Stepwise mutation of a nanobody designed against a bacterial adenylyltransferase

The target was a probable nicotinate-nucleotide adenylyltransferase from a Chloroflexota bacterium, with the sequence: MTSALVAAPDTAQAPERTTRGPRRIGILGGTFDPPHVGHLWLATMAADAIGLDRVLFMPAAQPPHKRRRGLTRPTDRLVMTRLAIAGDDLFELTAIEMERPGPSYSIDSVDELERTYGTDAQLFLLMAADSLSSIDTWREPDALLARIEWVVGPRPGSPLPDRSLLEDRFGANASRIHLLEGPSLDVSSSDIRRRVAAGHAIRYLVPRGVEEFIAQQGLYRRR

The starting nanobody, numbered sequentially along its chain, was: QVQLQESGGGLVQAGGSLRLSCAASGRTLSILLMGWFRQAPGKEREFVATVDLVLDITVYADFVKGRFTLSRDNAKNMVYLQMNSLKPEDTAVYYCGATSILHRRLIASNFGYWGQGTQVTVSS

Predicted structure:
Amino acid sequence: MTSALVAAPDTAQAPERTTRGPRRIGILGGTFDPPHVGHLWLATMAADAIGLDRVLFMPAAQPPHKRRRGLTRPTDRLVMTRLAIAGDDLFELTAIEMERPGPSYSIDSVDELERTYGTDAQLFLLMAADSLSSIDTWREPDALLARIEWVVGPRPGSPLPDRSLLEDRFGANASRIHLLEGPSLDVSSSDIRRRVAAGHAIRYLVPRGVEEFIAQQGLYRRR
Amino acid sequence: QVQLQESGGGLVQAGGSLRLSCAASGRTLSILLMGWFRQAPGKEREFVATVDLVLDITVYADFVKGRFTLSRDNAKNMVYLQMNSLKPEDTAVYYCGATSILHRRLIASNFGYWGQGTQVTVSS
Repeated sequence: MTSALVAAPDTAQAPERTTRGPRRIGILGGTFDPPHVGHLWLATMAADAIGLDRVLFMPAAQPPHKRRRGLTRPTDRLVMTRLAIAGDDLFELTAIEMERPGPSYSIDSVDELERTYGTDAQLFLLMAADSLSSIDTWREPDALLARIEWVVGPRPGSPLPDRSLLEDRFGANASRIHLLEGPSLDVSSSDIRRRVAAGHAIRYLVPRGVEEFIAQQGLYRRR
Repeated sequence: QVQLQESGGGLVQAGGSLRLSCAASGRTLSILLMGWFRQAPGKEREFVATVDLVLDITVYADFVKGRFTLSRDNAKNMVYLQMNSLKPEDTAVYYCGATSILHRRLIASNFGYWGQGTQVTVSS
């Protein structure tokens, strides 16, 4: 049962913060095709390390750098993400990238989220090390870093850069990049899709609800 | 972005029924929750019922106890609130609310889009 609600009108006085300073919100964008335990662990590890109050999962409607044909429908990826985070109070879901014209770019989503949360929140963009290694393929990465701090988790096969390399690339704004230490999980959506196509198990690589949805909908099966 | 329009309010005697409608337009695929709140004079806006548009799960406030039923028509981007066995205590302005962010608490401050409200008056 959803918790009982005390209605608070949207025009009511802004609530006084009961925590230390502004809300700290992590944003984890991705295709989530499917979402998997690596995504959940990255979000969890970042929240522990940075003191996030929430992590907002943000599925992309049309990723700008996705080269894979047969991208799962945005609505199915939204369902899987909703199922993956179900029952965890730390995680929230947003569909703001749904129906946005053209490819989804992170700076556009940051603009929308800043308008939603206003000055009462500090936003952190979460990513794995492989995303950081390809950051120059993103739209306006320098402007993005100036707007939102980055939190980068470890990923097997993608070493975290030396701090000096970040300083060379981003100058003073390199201090806005947080490199996490902790276990890395060698789990990827592409490997999961390949395992399903080959008739192999994916149990424990994804939450059970996601596994069941994949089976029920026949996703990722060999054609 | 998202626009919401309520209809169906009115005056009804205790024990009667009304059906409220809410039409959504704009970026409707970005809506995750949609539903109803109400506000009696001098009171805060309170949760009545919502539907999770992704999982098709409906949640009701305890005070409705099977008297209200929320349904939807996805083809028309419509949400309906069938209100039966109405009591004078149900008198309020009923607001359609929606959000593109799925927060864990169903409170008015977590909804970013609102209609203008429709008056429901239940006479004794």

All structures and effects described here were computed, and none was confirmed by experiment.

The first step changed the binder's Leu29 to Gln and Ser100 to Phe, which, according to the model, probably did not alter affinity. In CDR1, Gln29 kept the leucine's packing and backbone hydrogen bond with target Glu99. In CDR3, Phe100 kept the backbone bonds to target Thr94 and Ala95 and added packing against Ile96 and Glu112, while binder Arg104 lost contact with target Asp89. The starting design was retained.

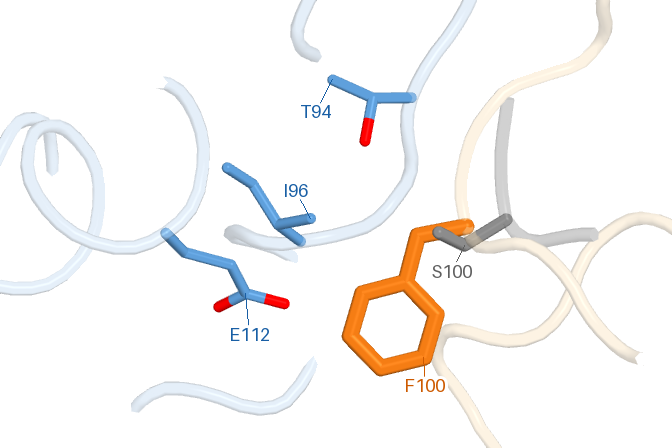
Ser100 to Phe is shown near target Thr94, Ile96 and Glu112, with the old side chain gray, the new one orange and target residues blue. Each close-up shows one of several predicted models, with close polar atoms joined by dashes; the text goes by what most predictions agree on, which may be fewer bonds.

Mutating Leu32 to Tyr and Ser100 to Thr was likely a large setback for predicted binding. Leu32, in CDR1, had rested on target Leu78, Leu93, Thr94 and Ala95, but the variant could not be placed reliably and was dropped. Since position 100 had accepted phenylalanine, tyrosine crowding this largely nonpolar patch was the more plausible cause, although neither mutation was isolated.

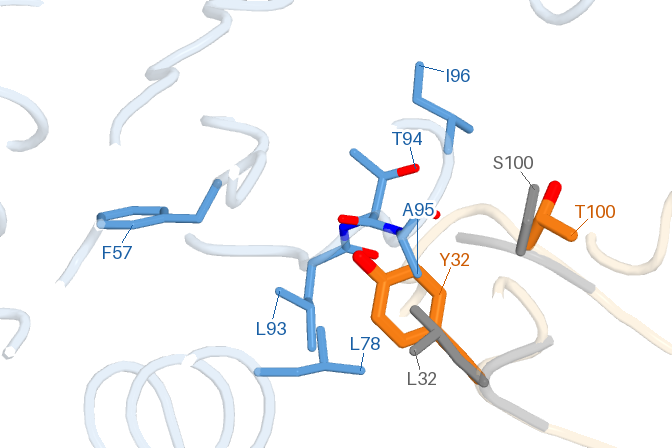
Leu32 to Tyr and Ser100 to Thr are overlaid on the earlier pose, near target Leu78, Leu93, Thr94 and Ala95.

Ile107 to Arg, in CDR3, seemed to leave predicted affinity where it was. The isoleucine had made no steady contact, whereas the arginine formed a salt bridge with target Asp10. The cost of stripping water from both charges may have offset the gain, and the mutation was not kept.

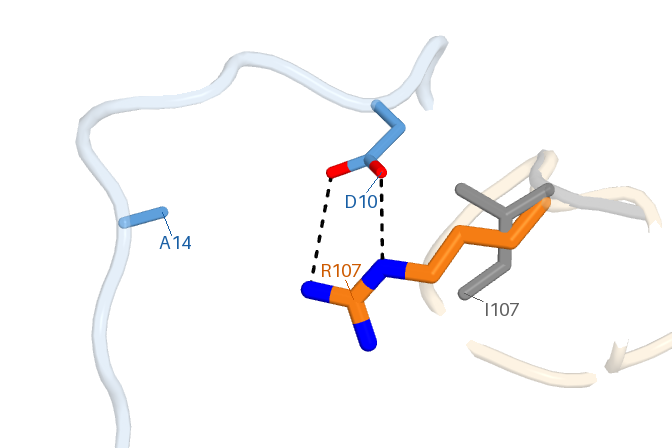
Ile107 to Arg is shown near target Asp10 and Ala14, with the old binder laid onto the new pose.

After Leu55 to Asp and Arg104 to Asp, modelled binding was much weaker. Leu55, in CDR2, had packed against target Arg82, and Arg104 against target Asp89. No reliable complex emerged, and the pair was discarded. One aspartate removed nonpolar packing and the other put negative charge near an acidic loop, so either could have been responsible.

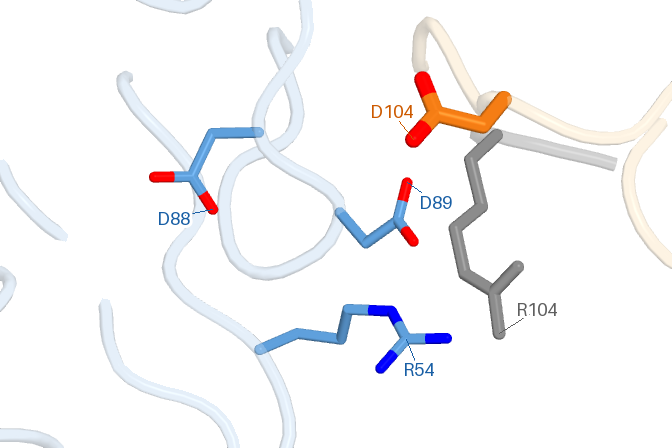
Arg104 to Asp is shown near target Arg54, Asp88 and Asp89.

With Leu29 to Thr and Leu55 to Val applied, binding was predicted to rise sharply. Thr29 only grazed target Glu99, while Val55 kept the contact with target Arg82 and added Met1. The pose shifted: binder Arg27 gained a salt bridge to target Glu99, framework Phe47 met target Thr11, and binder His103 hydrogen-bonded to target Arg54. Hydrogen bonds to target Ile96 and Thr94 were lost, as was packing on Ala95. The smaller side chains may have let the binder settle differently, though their contributions could not be separated. This became the best design so far.

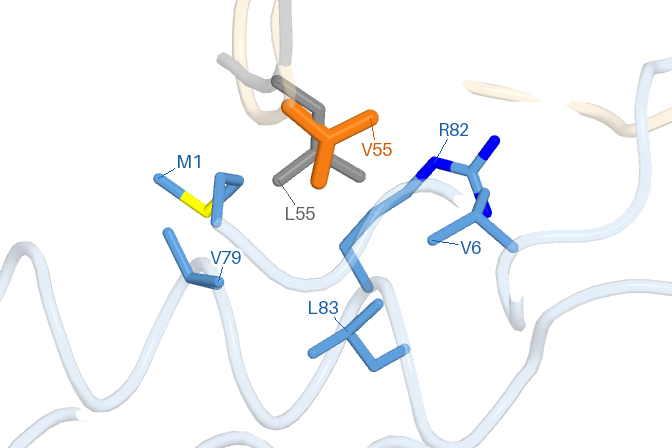
Leu55 to Val is shown near target Met1, Val6 and Arg82, with the old binder laid onto the new pose.

Leu32 to Ile with Ser109 to Trp probably left the binder holding the target far less tightly in the model. Leu32 had packed on target Leu93 and Thr94, whereas Ser109, in CDR3, had no steady partner. The variant lacked a dependable pose and was rejected. Either the altered branching at position 32 or the bulk of tryptophan might have disturbed the loops.

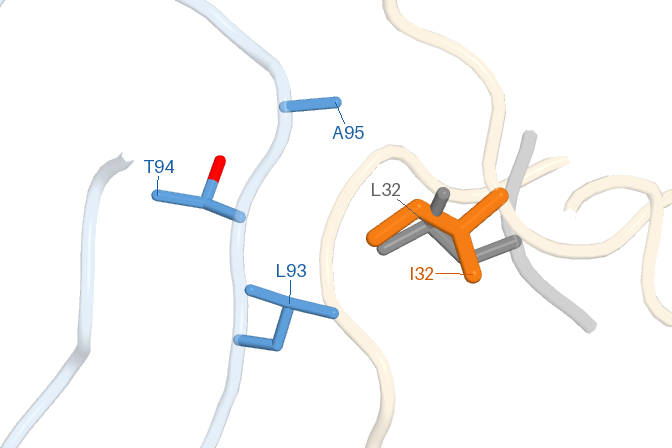
Leu32 to Ile is shown near target Leu93, Thr94 and Ala95.

The next step, Ile101 to Trp with Arg104 to Asn, probably lowered computed affinity greatly. Ile101, in CDR3, had lain against target Leu56, Glu92 and Thr116. In the shifted pose, Arg104 had a backbone bond with target Asp10, packing on Gly87 and a salt bridge to Asp89. The variant could not be docked with confidence and was set aside. Tryptophan may have been too large, or the lost charge may have mattered.

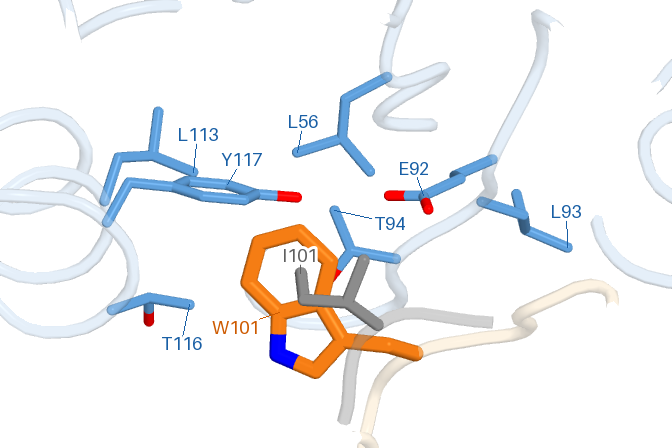
Ile101 to Trp is shown near target Leu56, Glu92, Thr116 and Tyr117.

Leu33 to Phe with His103 to Pro was likely a major setback for modelled binding. Leu33, in CDR1, had no steady target contact, but His103 had hydrogen-bonded to target Arg54 and the backbone of Asp89, and packed on Glu92. Proline lacks histidine's polar groups and constrains the backbone, which could explain the absence of a convincing pose, though Phe33 may have contributed. Neither was kept.

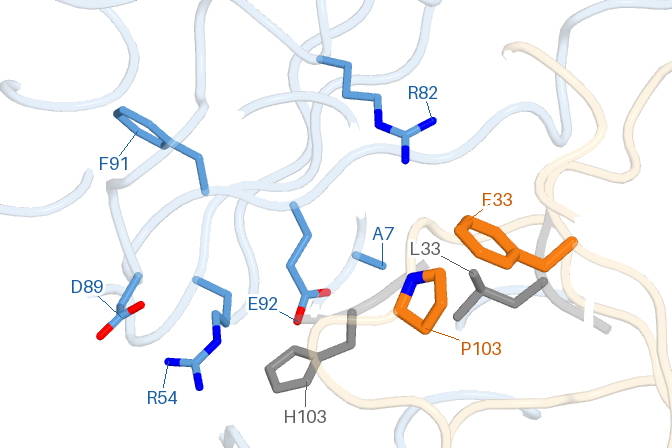
His103 to Pro and Leu33 to Phe are shown with target Arg54, Arg82, Asp89 and Glu92.

Leu102 to Val with Ser109 to Arg appeared to leave predicted affinity much lower. Leu102, in CDR3, had packed on target Arg82 and formed a backbone bond with Leu93. The discarded variant had no trustworthy pose. Valine may have been too short, but both variants that replaced Ser109 had fared badly, so that position was also suspect.

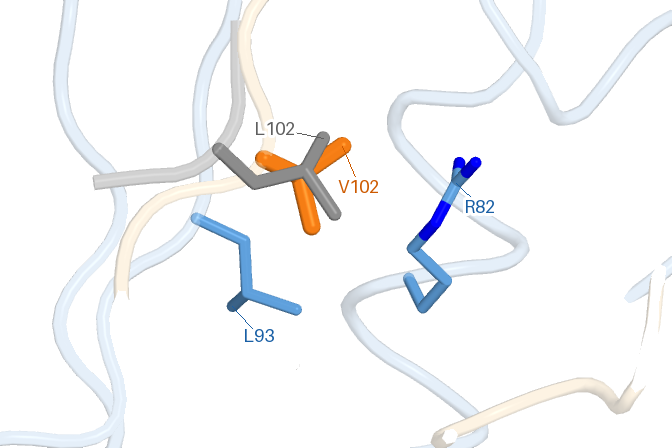
Leu102 to Val is shown near target Arg82 and Leu93.

After Leu102 to Ile alone, computed binding was stronger. Isoleucine preserved both of the leucine's interactions and added packing on target Leu93, while binder Leu32 regained target Ala95. As the two residues are the same size, the benefit probably came from shape, with branching near the backbone suiting a strand-like pairing. This became the best design so far.

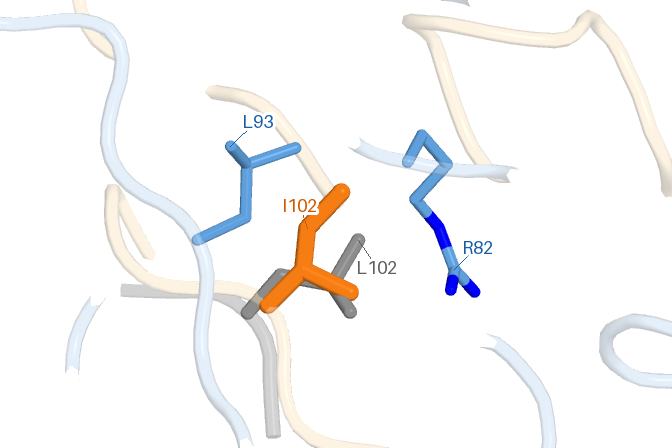
Leu102 to Ile is shown near target Arg82 and Leu93.

When Asp52 to Phe and Arg105 to Lys were applied, binding was expected to fall steeply. Asp52, in CDR2, had formed a salt bridge with target Arg82, and Arg105, in CDR3, had bridged target Asp10 and Asp89. No credible complex was found, and the pair was dropped. Phenylalanine cannot pair with a charge, and lysine may span two carboxylates less well than arginine.

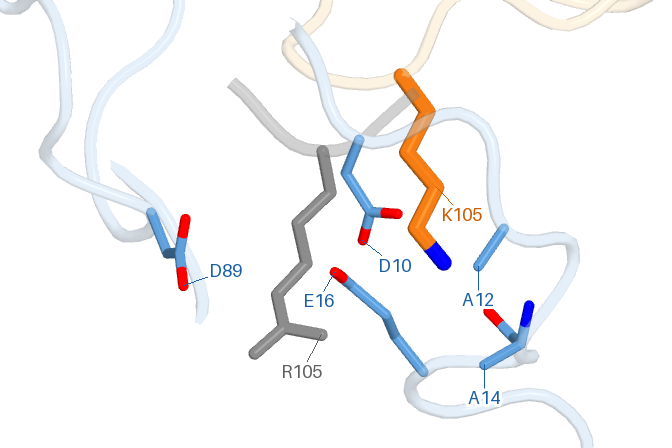
Arg105 to Lys is shown near target Asp10, Glu16 and Asp89.

Ser100 to Lys with Arg104 to Asn probably left the binder attached more tightly in the model. The serine had by then only brushed the target, whereas Lys100 restored the backbone bond to target Thr94. Asn104 exchanged salt bridges with target Asp10 and Asp89 for a backbone bond to the former and a hydrogen bond to the latter. Binder Ser30 gained a hydrogen bond to target Glu99, while contacts with target Glu112 and Ala95 lapsed. Neither mutation could be credited alone, but the result pointed to Trp101 as the problem in the earlier Asn104 variant. The pair was carried forward.

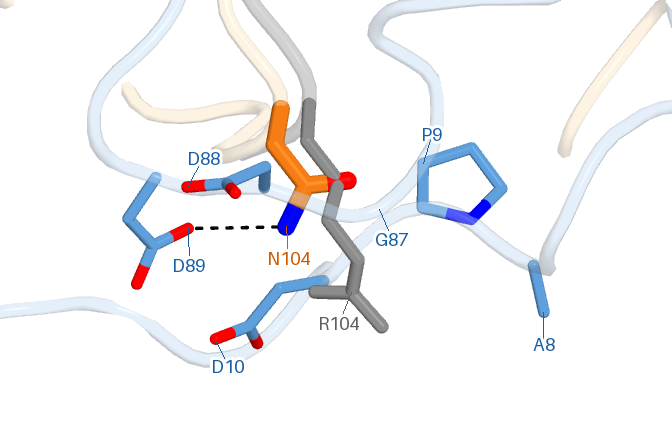
Arg104 to Asn is shown near target Asp10, Gly87, Asp88 and Asp89.

According to the model, Thr29 to Tyr with Asn104 to Ser probably reduced affinity. Tyr29 packed more fully on target Glu99, but Ser104 kept only the hydrogen bond to target Asp89, losing Asp10 and Gly87. The shorter side chain may have held that loop less well, or bulk at position 29 may have been unwelcome. The best design so far was unchanged.

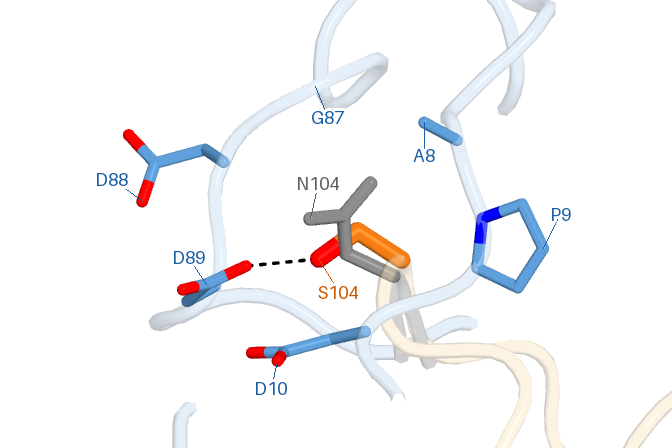
Asn104 to Ser is shown near target Asp10, Gly87 and Asp89.

Asp52 to Glu with Ile101 to Phe was likely a severe setback for predicted binding. Glu52 kept the salt bridge with target Arg82. Phe101 still touched target Leu56 and Thr116, but traded Glu92 and Tyr117 for Thr94, Ile96 and Leu113 as the pose shifted. Despite further new contacts elsewhere, the ring or the longer acid may have displaced the binder, and both were rejected.

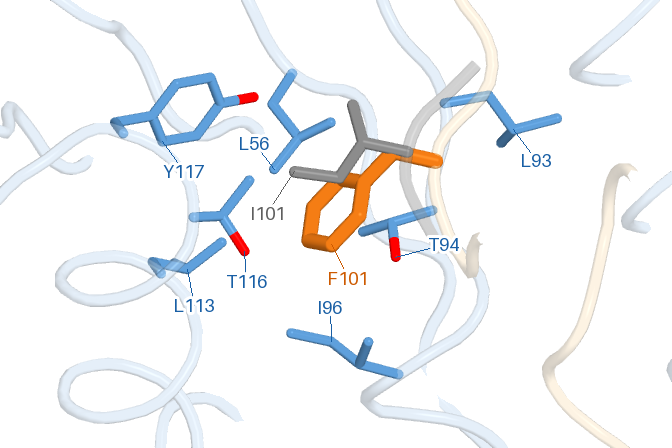
Ile101 to Phe is shown near target Leu56, Ile96, Leu113 and Thr116.

Lys100 to Arg seemed to leave modelled affinity unchanged. Both residues bonded to target Thr94 through their backbone, which may explain why the side chain mattered little. Binder Arg27 recovered a salt bridge with target Glu112 without evident benefit, and lysine was retained.

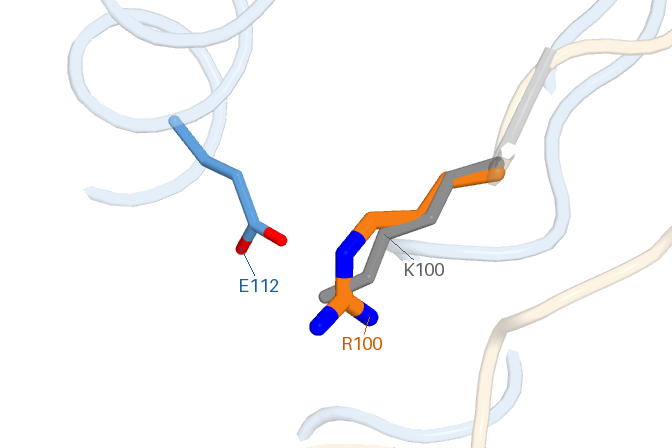
Lys100 to Arg is shown near target Glu112.

Following His103 to Lys and Asn104 to Tyr, predicted binding was weaker. Lys103 kept the packing on target Glu92, but lost the histidine's hydrogen bonds and lay near the like-charged target Arg23. Tyr104 packed on target Gly87, Asp88 and Asp89 without the asparagine's hydrogen bonds. The added packing apparently did not compensate for these losses, and the pair was not adopted.

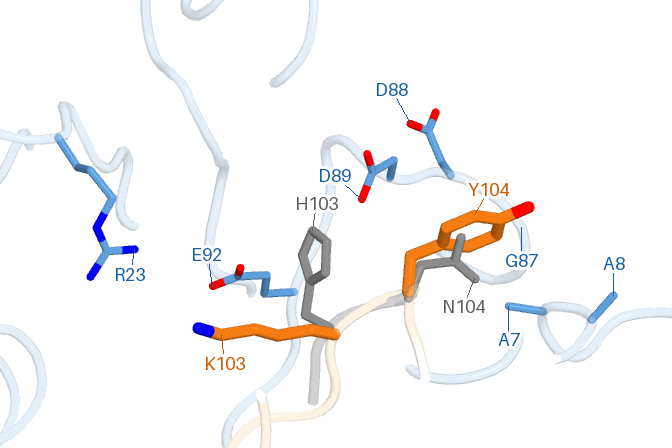
His103 to Lys and Asn104 to Tyr are shown near target Arg23, Gly87, Asp89 and Glu92.

The best design overall combined Leu29 to Thr, Leu55 to Val, Ser100 to Lys, Leu102 to Ile and Arg104 to Asn. It had a confidently modelled interface and was predicted to bind far better than the starting nanobody.

Its sequence was: QVQLQESGGGLVQAGGSLRLSCAASGRTTSILLMGWFRQAPGKEREFVATVDLVVDITVYADFVKGRFTLSRDNAKNMVYLQMNSLKPEDTAVYYCGATKIIHNRLIASNFGYWGQGTQVTVSS

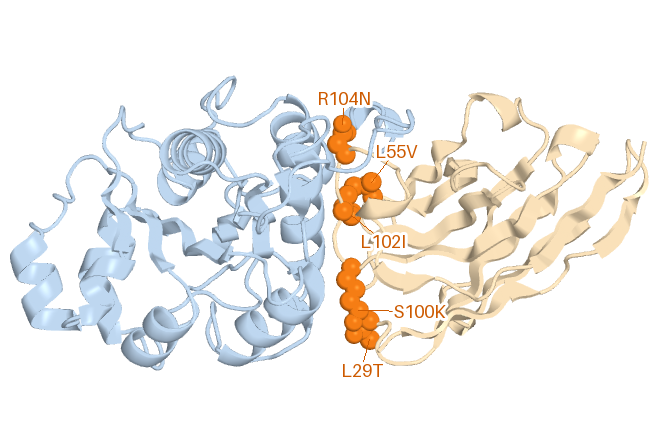
The whole final complex is shown with the target pale blue, the binder pale orange and the side chains that differ from the start as orange spheres.

The predictions favored an interface carried largely by CDR3. Moderately sized aliphatic residues suited binder positions 101 and 102, with one isoleucine against target Leu56, Thr116 and Tyr117, and another against target Arg82 and Leu93. Polar residues followed: His103 for target Arg54 and Glu92, then Asn104 and Arg105 for target Asp10 and Asp89. In the other loops, the model favored Leu32 on target Leu93 and Thr94, Asp52 and Val55 beside target Arg82, and a small residue at position 29. Position 100 accepted varied side chains.

Aromatic residues at binder positions 32, 52 and 101, proline or lysine at 103, aspartate at 55 or 104, and large residues at 109 appeared only in disfavored variants, although always alongside a second mutation. An extra salt bridge did not by itself raise predicted affinity, and the clearest single gain came from refining the shape of an existing nonpolar contact.